The target is L-dopachrome isomerase from Plasmodium, a parasite relative of the human cytokine MIF. The binder is an antibody Fv, one heavy and one light variable domain. Nothing here comes from the bench: the structures and the binding outcomes are both computed predictions.

Target: MPCCEVITNVNLPDDNVQSTLSQIENAISDVMGKPLGYIMSNYDYQKNLRFGGSNEAYCFVRITSIGGINRSNNSALADQITKLLVSNLNVKSRRIYVEFRDCSAQNFAFSGSLFG

Starting design: VH: EVQLQESGPSLVKPSQTLSLTCSVTGDSVTSGWWSWIRKFPGNKLEYMGYIDDFGLTYYHPSLKSRISITRDTSKNQYYLQLNSVTTEDTATYYCASSHKGVWGAGTTVTVSS VL: DIVLTQSPATLSVTPGDSVSLSCRASQSIYTSLHWYQQKSHESPRLLIKYASTLASGIPSRFSGSGSGTDFTLSINSVETEDFGMYFCQQVRNMPSTFGGGTKLEIK

In silico complex, binder last:
């Protein structure tokens, strides 16, 4: 049930995108204790993004999950994901936002049924 | 530290149901996901399935028609049930915390008449 | 299913030798590979997670490398407690699958 969205103006070859998403999924699974089979990730390339008055390389990451969202996990994931994006996308760490959303089970559905 | 211990019968007759218990200490079965893995004679390992923090399960496709993994959160235990066993189900069965890479010591189950 | 092929099946060495064990995947699993050690009558022990990250409490003589389809577990200066079975596990695709193992034995 974790969902990770990566929105960026960095265009990567498809194989590099898949590798980056795989590394993010591994980090989420390891830190939040969620099986890989329930993790969804997306790389959304948008050429017309701005941050701080500039269109230089930028990332916005949103992680939504039922459970596993807390200060300790968020800090570990923010650190690991930021390092991955700096390394793989060549984005400066000060141009990366990571947002964490804790979702209640009744507000999340899978296969047509609510988790709660 | 997390510890897992398998328990159950060491001998099961063909066509019966194999039932095993995993007792967990040092962590809650409602945190992370909890697996059953078996090792056949000849050292081949098979990942059988898991139960996650919400009680949702994944089963290996070849076992899906006869496997069940359940839990009892008040006892901090989770269970394997494998129906209609044959001699090909003879194996050492392990429970494991897959998110932490910690396994039990395993229990050997022989299926024979 | 992703097939993992480990080689060699058996490796006989003298304590103090350095060794490398191979795990090859039938398709790219990026870095989603774990290495385990299992000694006789013991629980499997996680050594390396995600191809190259040393698990907690594991001696630094163990290291892992590789990505894609080819992975290596290295033991620098084998100690007597290192003899036993070593196996890899891919965690990229379900069902998760394991290699056939490499037995590390004393010469």

Numbering runs sequentially along each chain. In the starting model, the heavy chain covers the target's Gly33-Lys34-Pro35 loop with Trp33, Tyr50, Asp52 and His99, while Asp53 forms a salt bridge with Lys34. Phe54 reaches Met1 and Ile66, and Leu56 meets Tyr38 and Phe115. The light chain lies along a polar, acidic helix: Tyr30 rests on Gln18, Ser19 and Ser22, Ser32 hydrogen-bonds to Asn26, Tyr50 covers Asn26 and Asp30, and Lys49 and Arg92 pair with Asp30 and Glu25. Each variant below changes the current lead, meaning the best design so far.

## Variant 1: heavy G32D + light Y50W

Q: Heavy Gly32 (CDR-H1) lies at the edge of the target's Gly33, and light Tyr50 (CDR-L2) covers Asn26 and Asp30. What do Asp and Trp do there?

A: Predicted affinity falls sharply, and the starting design remains the current lead. Neither new side chain is placed with confidence, so the cover Tyr50 gave Asn26 and Asp30 can no longer be relied on. Size may be the problem, since both replacements are larger than the originals.

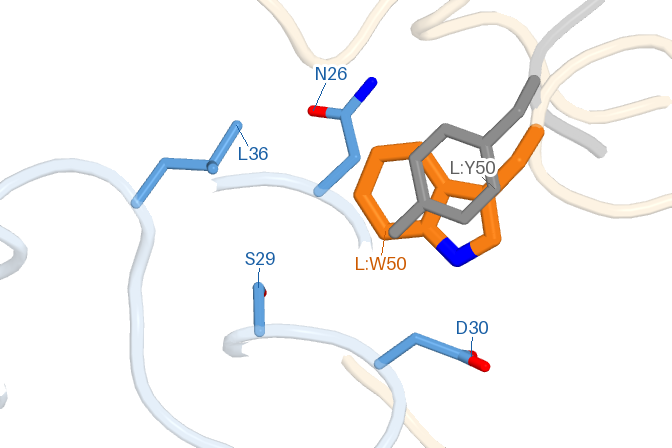
Light Y50W, old side chain gray and new one orange, with target residues Asn26, Ser29, Asp30 and Leu36 in blue. Dashes in these pictures mark polar contacts in a single prediction; the text goes by what most predictions agree on, which may be fewer bonds.

## Variant 2: heavy G32L + light Y30F

Q: Heavy Gly32 now becomes Leu, and light Tyr30 (CDR-L1), which rests on the target's Gln18, Ser19 and Ser22, becomes Phe. Does the interface tolerate this pair?

A: Predicted binding is weaker, and the current lead stays. The model is unsure where either new side chain goes. Phe30 keeps the aromatic ring but drops the hydroxyl, which perhaps suits this polar patch less well. The two changes came together, so their shares are unknown.

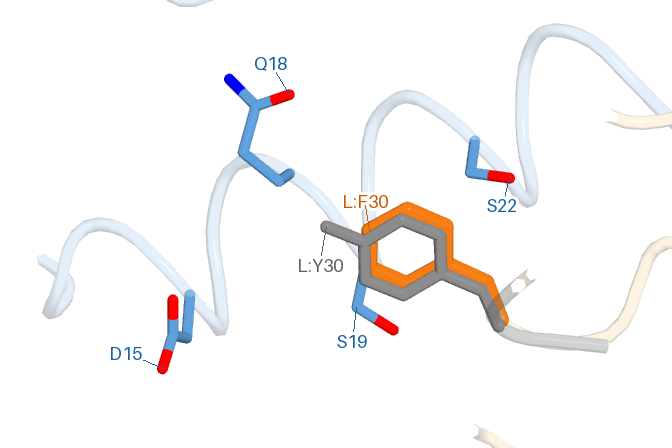
Light Y30F beside target residues Asp15, Gln18, Ser19 and Ser22.

## Variant 3: light S32T + light T53M

Q: Light Ser32 (CDR-L1) hydrogen-bonds to the target's Asn26, while light Thr53 (CDR-L2) has no steady contact. What if they become Thr and Met?

A: Predicted affinity rises, and this variant becomes the current lead. Thr32 keeps the hydrogen bond to Asn26 and also rests against it, plausibly through its extra methyl group. Met53 only grazes Asp30. Elsewhere, heavy Leu56 loses its contact with Phe115, evidently without cancelling the gain.

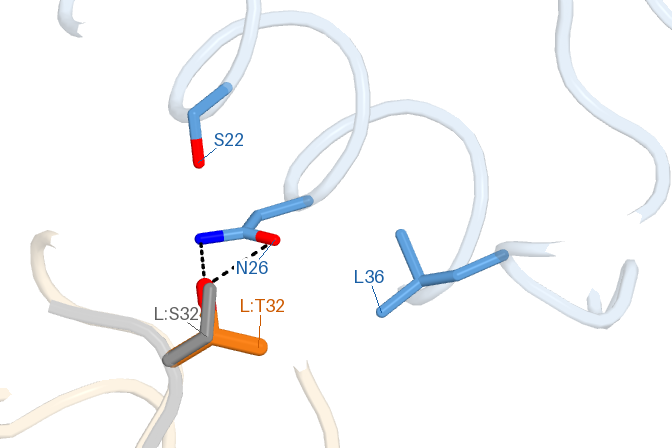
Light S32T beside target residues Ser22, Asn26 and Leu36.

## Variant 4: heavy W33S + heavy H99W

Q: Heavy Trp33 (CDR-H1) sits on the target's Pro35, and heavy His99 (CDR-H3) on Gly33. Can the large aromatic move from position 33 to position 99?

A: There is a large predicted loss, so the current lead is kept. Neither Ser33 nor Trp99 has a dependable position in the model. A likely reason is that Ser33 is too small to cover Pro35 as Trp did, though bulky Trp99 may share the blame.

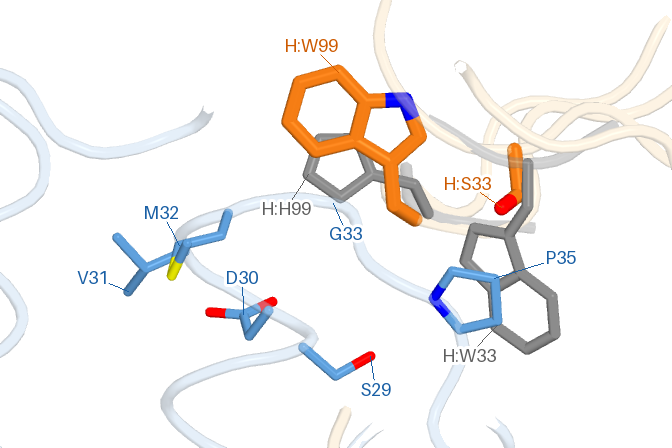
Heavy H99W and W33S, with target residues Ser29, Asp30, Val31, Met32, Gly33 and Pro35.

## Variant 5: heavy W33A + heavy Y50V

Q: Heavy Trp33 and heavy Tyr50 (CDR-H2) both sit on the target's Pro35. What if both aromatics shrink, to Ala and Val?

A: Predicted binding is far weaker, and the current lead stands. Ala33 merely grazes Gly33, while Val50 still reaches Pro35. New contacts appear, from heavy Leu56 to Phe115, heavy Tyr58 to Tyr38 and light Val91 to Leu36, but Asp52 loses Tyr38 and Phe54 loses Met1. The likely cost is aromatic surface over the proline.

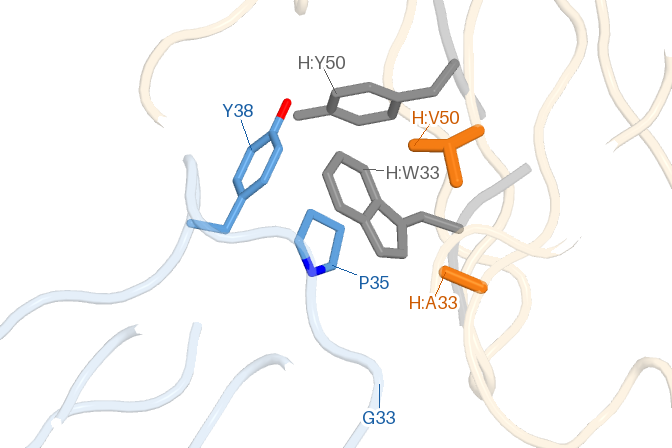
Heavy W33A and Y50V beside target residues Gly33, Pro35 and Tyr38.

## Variant 6: heavy V29I + heavy W33Y

Q: Here heavy Trp33 becomes Tyr, a smaller aromatic, and heavy Val29 (CDR-H1), which has no steady target contact, becomes Ile. Which way does the prediction move?

A: Predicted affinity rises, and this variant takes over as the current lead. Tyr33 lies across Gly33, Lys34 and Pro35, where Trp33 had held Pro35 alone. Tyr may simply fit this loop better while staying aromatic. Ile29 still touches nothing steadily, so its share is unclear.

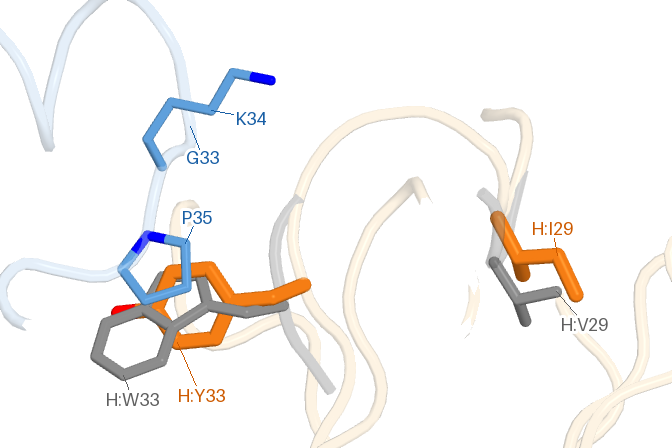
Heavy W33Y and V29I beside target residues Gly33, Lys34 and Pro35.

## Variant 7: heavy F54L + light Y30K

Q: Heavy Phe54 (CDR-H2) sits on the target's Met1 and Ile66, and light Tyr30 on Gln18, Ser19 and Ser22. How do Leu and Lys compare?

A: Predicted binding is weaker, and the current lead is unchanged. Leu54 holds both Met1 and Ile66, but Lys30 only skims Gln18 and Ser22 and leaves Ser19. The lost contacts point to position 30, where a flexible chain probably covers less than an aromatic ring. The pairing leaves that unproven.

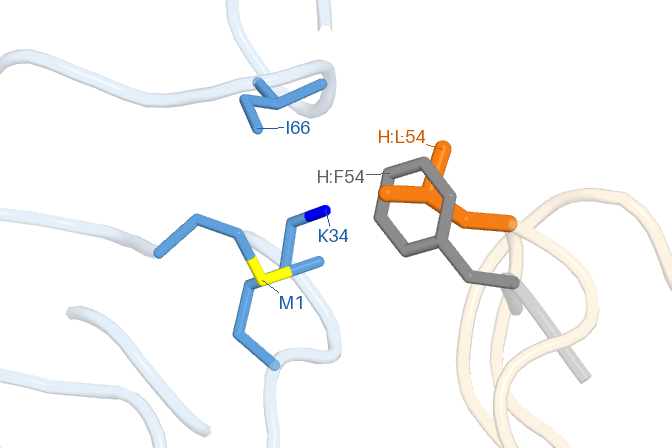
Heavy F54L beside target residues Met1, Lys34 and Ile66.

## Variant 8: heavy Y33E + heavy Y50H

Q: Heavy Tyr33 covers Gly33, Lys34 and Pro35, and heavy Tyr50 covers Pro35. Could Glu33 profit from nearby Lys34, with His at 50?

A: Predicted affinity drops a long way, and the current lead stays in place. No salt bridge to Lys34 appears, and neither new side chain settles confidently. Glu is charged and not aromatic, so it probably makes a poor cover for glycine and proline.

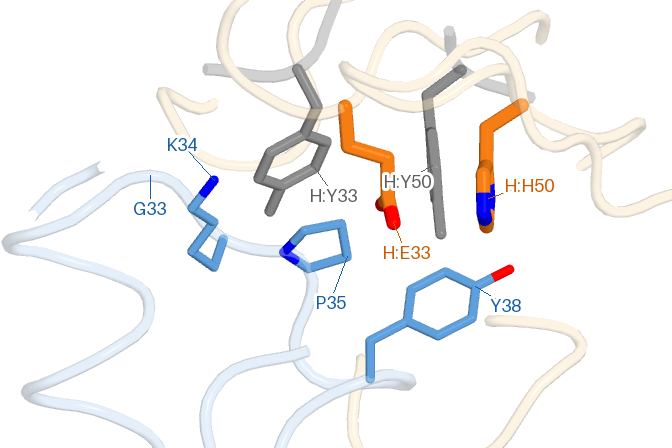
Heavy Y33E and Y50H beside target residues Gly33, Lys34, Pro35 and Tyr38.

## Variant 9: light T31S + light K49R

Q: Light Thr31 (CDR-L1) hydrogen-bonds to the target's Asn26, and framework Lys49 both rests on Asp30 and forms a salt bridge with it. Are Ser and Arg, their close relatives, equivalent?

A: Not by this prediction: binding comes out weaker, and the current lead is retained. Arg49 keeps the salt bridge but loses the packing against Asp30, while Ser31 hardly reaches Asn26. Preserving charge and hydroxyl seems not to be enough if close contact is lost.

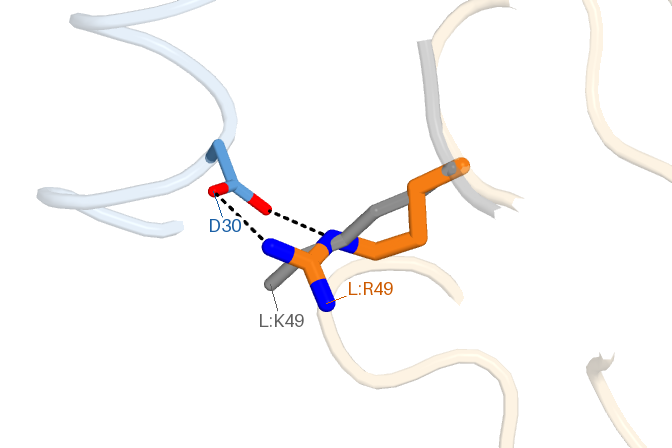
Light K49R beside target residue Asp30.

## Variant 10: heavy F54L + heavy H99N

Q: F54L returns, this time with His99, which rests on the target's Gly33, changed to Asn. What follows?

A: Predicted binding is stronger, and this variant becomes the current lead. Leu54 still holds Met1 and Ile66, and Asn99 still covers Gly33. Asp52 gains Pro35 but gives up a hydrogen bond to Tyr38, and Asp53 now packs on Lys34. One possible reason is that the smaller Asn and Leu let the neighboring loop settle closer. Neither change is isolated.

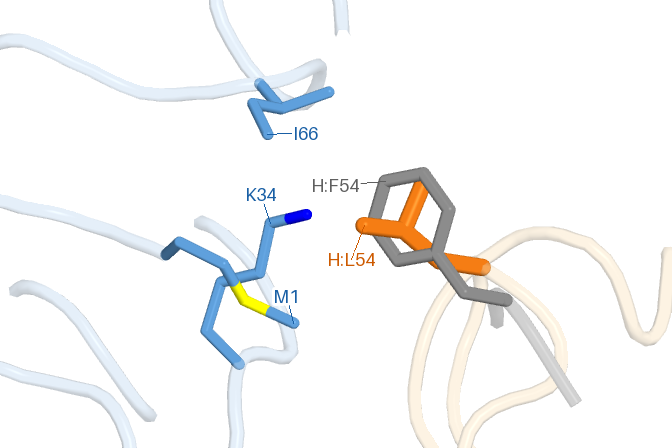
Heavy F54L beside target residues Met1, Lys34 and Ile66.

## Variant 11: heavy W34Y + light V91S

Q: Heavy Trp34 (CDR-H1) has no steady target contact, and light Val91 (CDR-L3) only brushes Leu36. Can Tyr and Ser at such positions matter?

A: They can, according to the model: predicted affinity rises, and the variant becomes the current lead. Yet Tyr34 still makes no steady contact and Ser91 still only brushes Leu36. The contacts do not explain the gain.

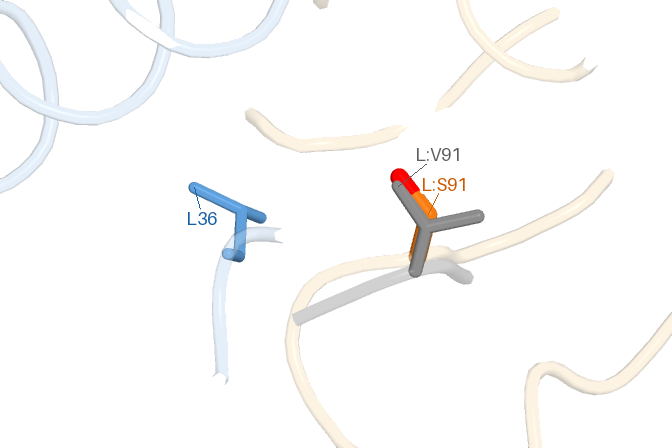
Light V91S beside target residue Leu36.

## Variant 12: light T32S + light R92H

Q: Light Arg92 (CDR-L3) forms a salt bridge with the target's Glu25 and a hydrogen bond to Asn26. What if it becomes His, while Thr32 reverts to Ser?

A: The result is a large predicted loss, and the current lead holds. Ser32 keeps its hydrogen bond to Asn26, but His92 loses both of Arg92's bonds and only grazes Ser22 and Leu36. Thr31 also loses its bond to Asn26, and Lys49 its packing on Asp30; a new bond from Tyr50 to the Asn26 backbone does not compensate. Losing the charge pair with Glu25 is the likeliest cause.

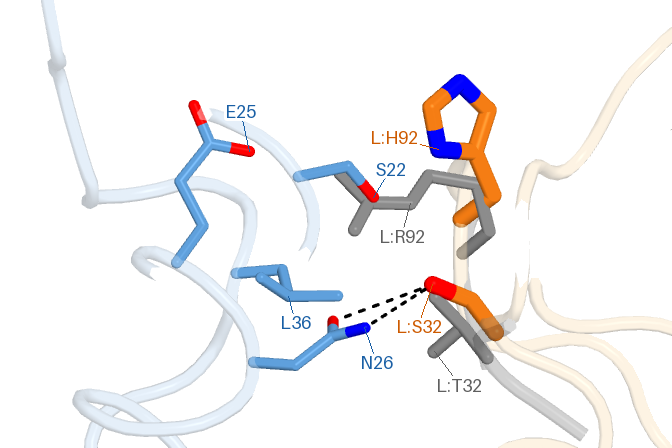
Light R92H and T32S beside target residues Ser22, Glu25, Asn26 and Leu36.

## Variant 13: heavy L54F + light T32N

Q: Heavy Leu54 goes back to Phe, and light Thr32 becomes Asn. Does the earlier aromatic still work here?

A: Predicted affinity falls steeply, so the current lead remains. Phe54 swings from Met1 and Ile66 to Phe115, and Leu56 loses Phe115. Asn32 keeps its bond to Asn26, but Thr31 loses its own, and Tyr30 leaves Ser19. Asp52 gains Tyr38. Phe's larger ring may crowd this pocket, though Asn32 could also contribute.

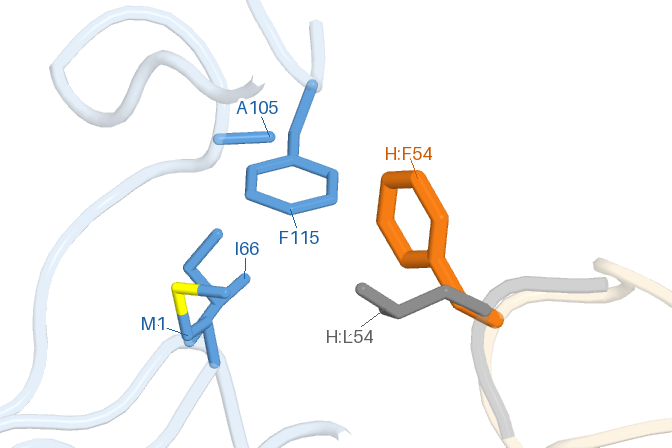
Heavy L54F beside target residues Met1, Ile66, Ala105 and Phe115.

## Variant 14: heavy N99L + light Y50H

Q: Heavy Asn99 rests on the target's Gly33, and light Tyr50 on Asn26 and Asp30. What do Leu and His offer instead?

A: Predicted binding is far weaker, and the current lead stays, even though contacts are added. Leu99 touches Asp30 as well as Gly33, His50 adds a hydrogen bond to Asp30, and Arg92 gains one to Ser22. Against that, heavy Tyr33 loses Gly33 and light Thr31 loses Asn26. Greasy Leu beside charged Asp30 is a plausible mismatch.

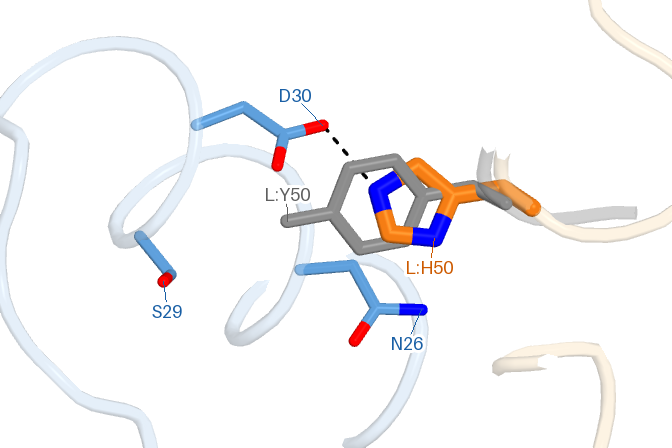
Light Y50H beside target residues Asn26, Ser29 and Asp30.

## Variant 15: heavy Y33N + light Y50P

Q: Two interface tyrosines change, heavy Tyr33 to Asn and light Tyr50 to Pro. Can smaller residues hold their places?

A: The prediction is a large loss, and the current lead is kept. Asn33 just grazes Gly33 and Pro35, and Pro50 keeps Asn26 but drops Asp30. Light Tyr30 also leaves Ser19. Heavy Asn99 gains contact with Asp30, including a hydrogen bond to its backbone, but that does not make up for what is probably a loss of aromatic cover.

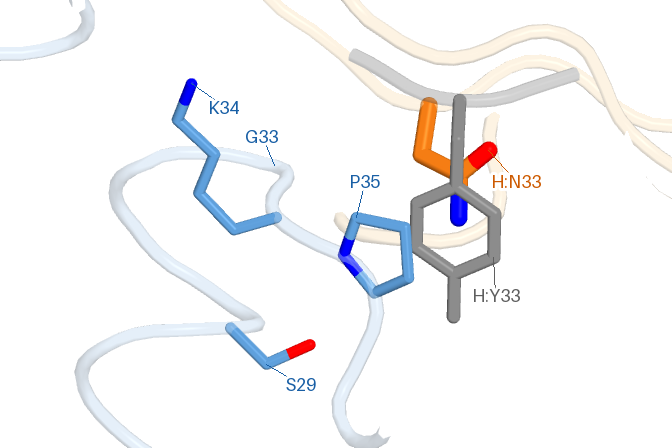
Heavy Y33N beside target residues Ser29, Gly33, Lys34 and Pro35.

## Variant 16: heavy L54W + light R92H

Q: Heavy Leu54 becomes Trp, the largest side chain, and light Arg92 again becomes His. Does extra reach help?

A: Predicted affinity falls, and the current lead is unchanged. Trp54 keeps Met1 and Ile66 and adds Ala105, but His92 has no steady contact where Arg92 had bonded to Glu25 and Asn26. Heavy Tyr33 also loses Gly33, while Asp52 gains Tyr38. The missing charge pair again probably costs more than the added contact returns.

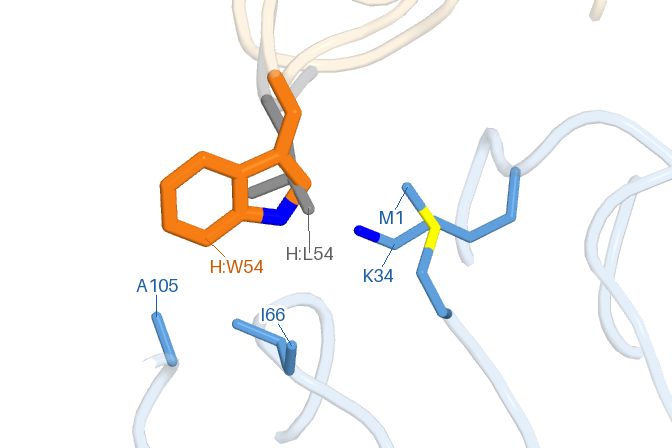
Heavy L54W beside target residues Met1, Lys34, Ile66 and Ala105.

## Variant 17: heavy Y33H + light Y30H

Q: His is a smaller, more polar ring than Tyr. Can it replace heavy Tyr33 and light Tyr30 together?

A: Predicted binding is far weaker, and the current lead stands. His33 hydrogen-bonds to the backbone of Gly33, and the two backbones bond as well, but of the packing only Pro35 remains. His30 keeps Ser22 and loses Gln18 and Ser19. Arg92 gains a bond to Ser22. The smaller ring probably covers too little surface at both sites.

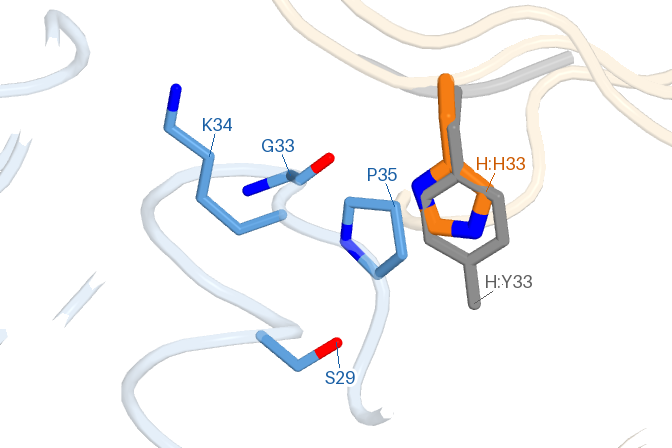
Heavy Y33H beside target residues Ser29, Gly33, Lys34 and Pro35.

## The final design

The last lead, set by heavy W34Y + light V91S, is the overall best, with predicted affinity far above the starting design's. It carries heavy V29I, W33Y, W34Y, F54L and H99N, and light S32T, T53M and V91S.

Final design: VH: EVQLQESGPSLVKPSQTLSLTCSVTGDSITSGYYSWIRKFPGNKLEYMGYIDDLGLTYYHPSLKSRISITRDTSKNQYYLQLNSVTTEDTATYYCASSNKGVWGAGTTVTVSS VL: DIVLTQSPATLSVTPGDSVSLSCRASQSIYTTLHWYQQKSHESPRLLIKYASMLASGIPSRFSGSGSGTDFTLSINSVETEDFGMYFCQQSRNMPSTFGGGTKLEIK

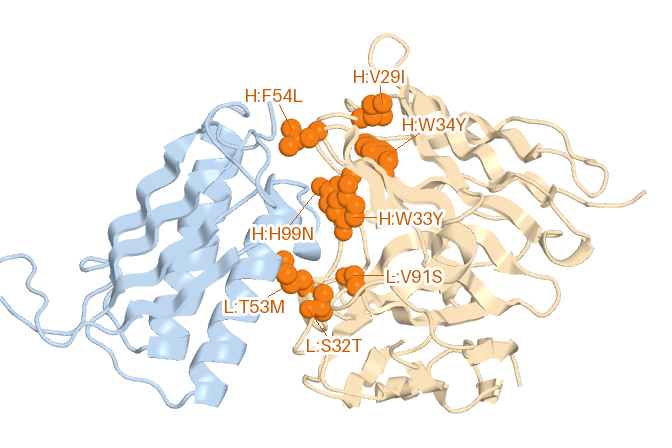
The whole final complex, target pale blue and binder pale orange, with side chains that differ from the start as orange spheres.

## What this target wants from a binder

Q: Which positions carry the interface, and what should each hold?

A: Every variant changed two positions, so these lessons are what the predictions favor, not proofs. On the Gly33-Lys34-Pro35 loop, they favor Tyr at heavy 33: Ser, Ala, Glu, Asn and His all appear in variants with large losses. Heavy Tyr50 is best kept, since Val and His fare badly alongside changes at 33. At heavy 99, compact Asn suits Gly33, while Trp and Leu come with large losses. Heavy Gly32 is best left without a side chain. Near Met1 and Ile66, Leu at heavy 54 looks suitable, though its one clear gain came with H99N.

Along the helix, the predictions favor Tyr at light 30 and light 50, and no substitute tried at either improves the design. Light 32 wants a small hydroxyl residue, with Thr slightly better supported than Ser. The acidic residues call for positive charge: Arg92 for Glu25 and Lys49 for Asp30, where even Arg does less well in its pairing. What to avoid is shrinking the aromatics, putting acid on the glycine-proline loop, or giving up the charge pairs. Added contacts alone are a poor guide, because several variants gain some and still lose predicted affinity.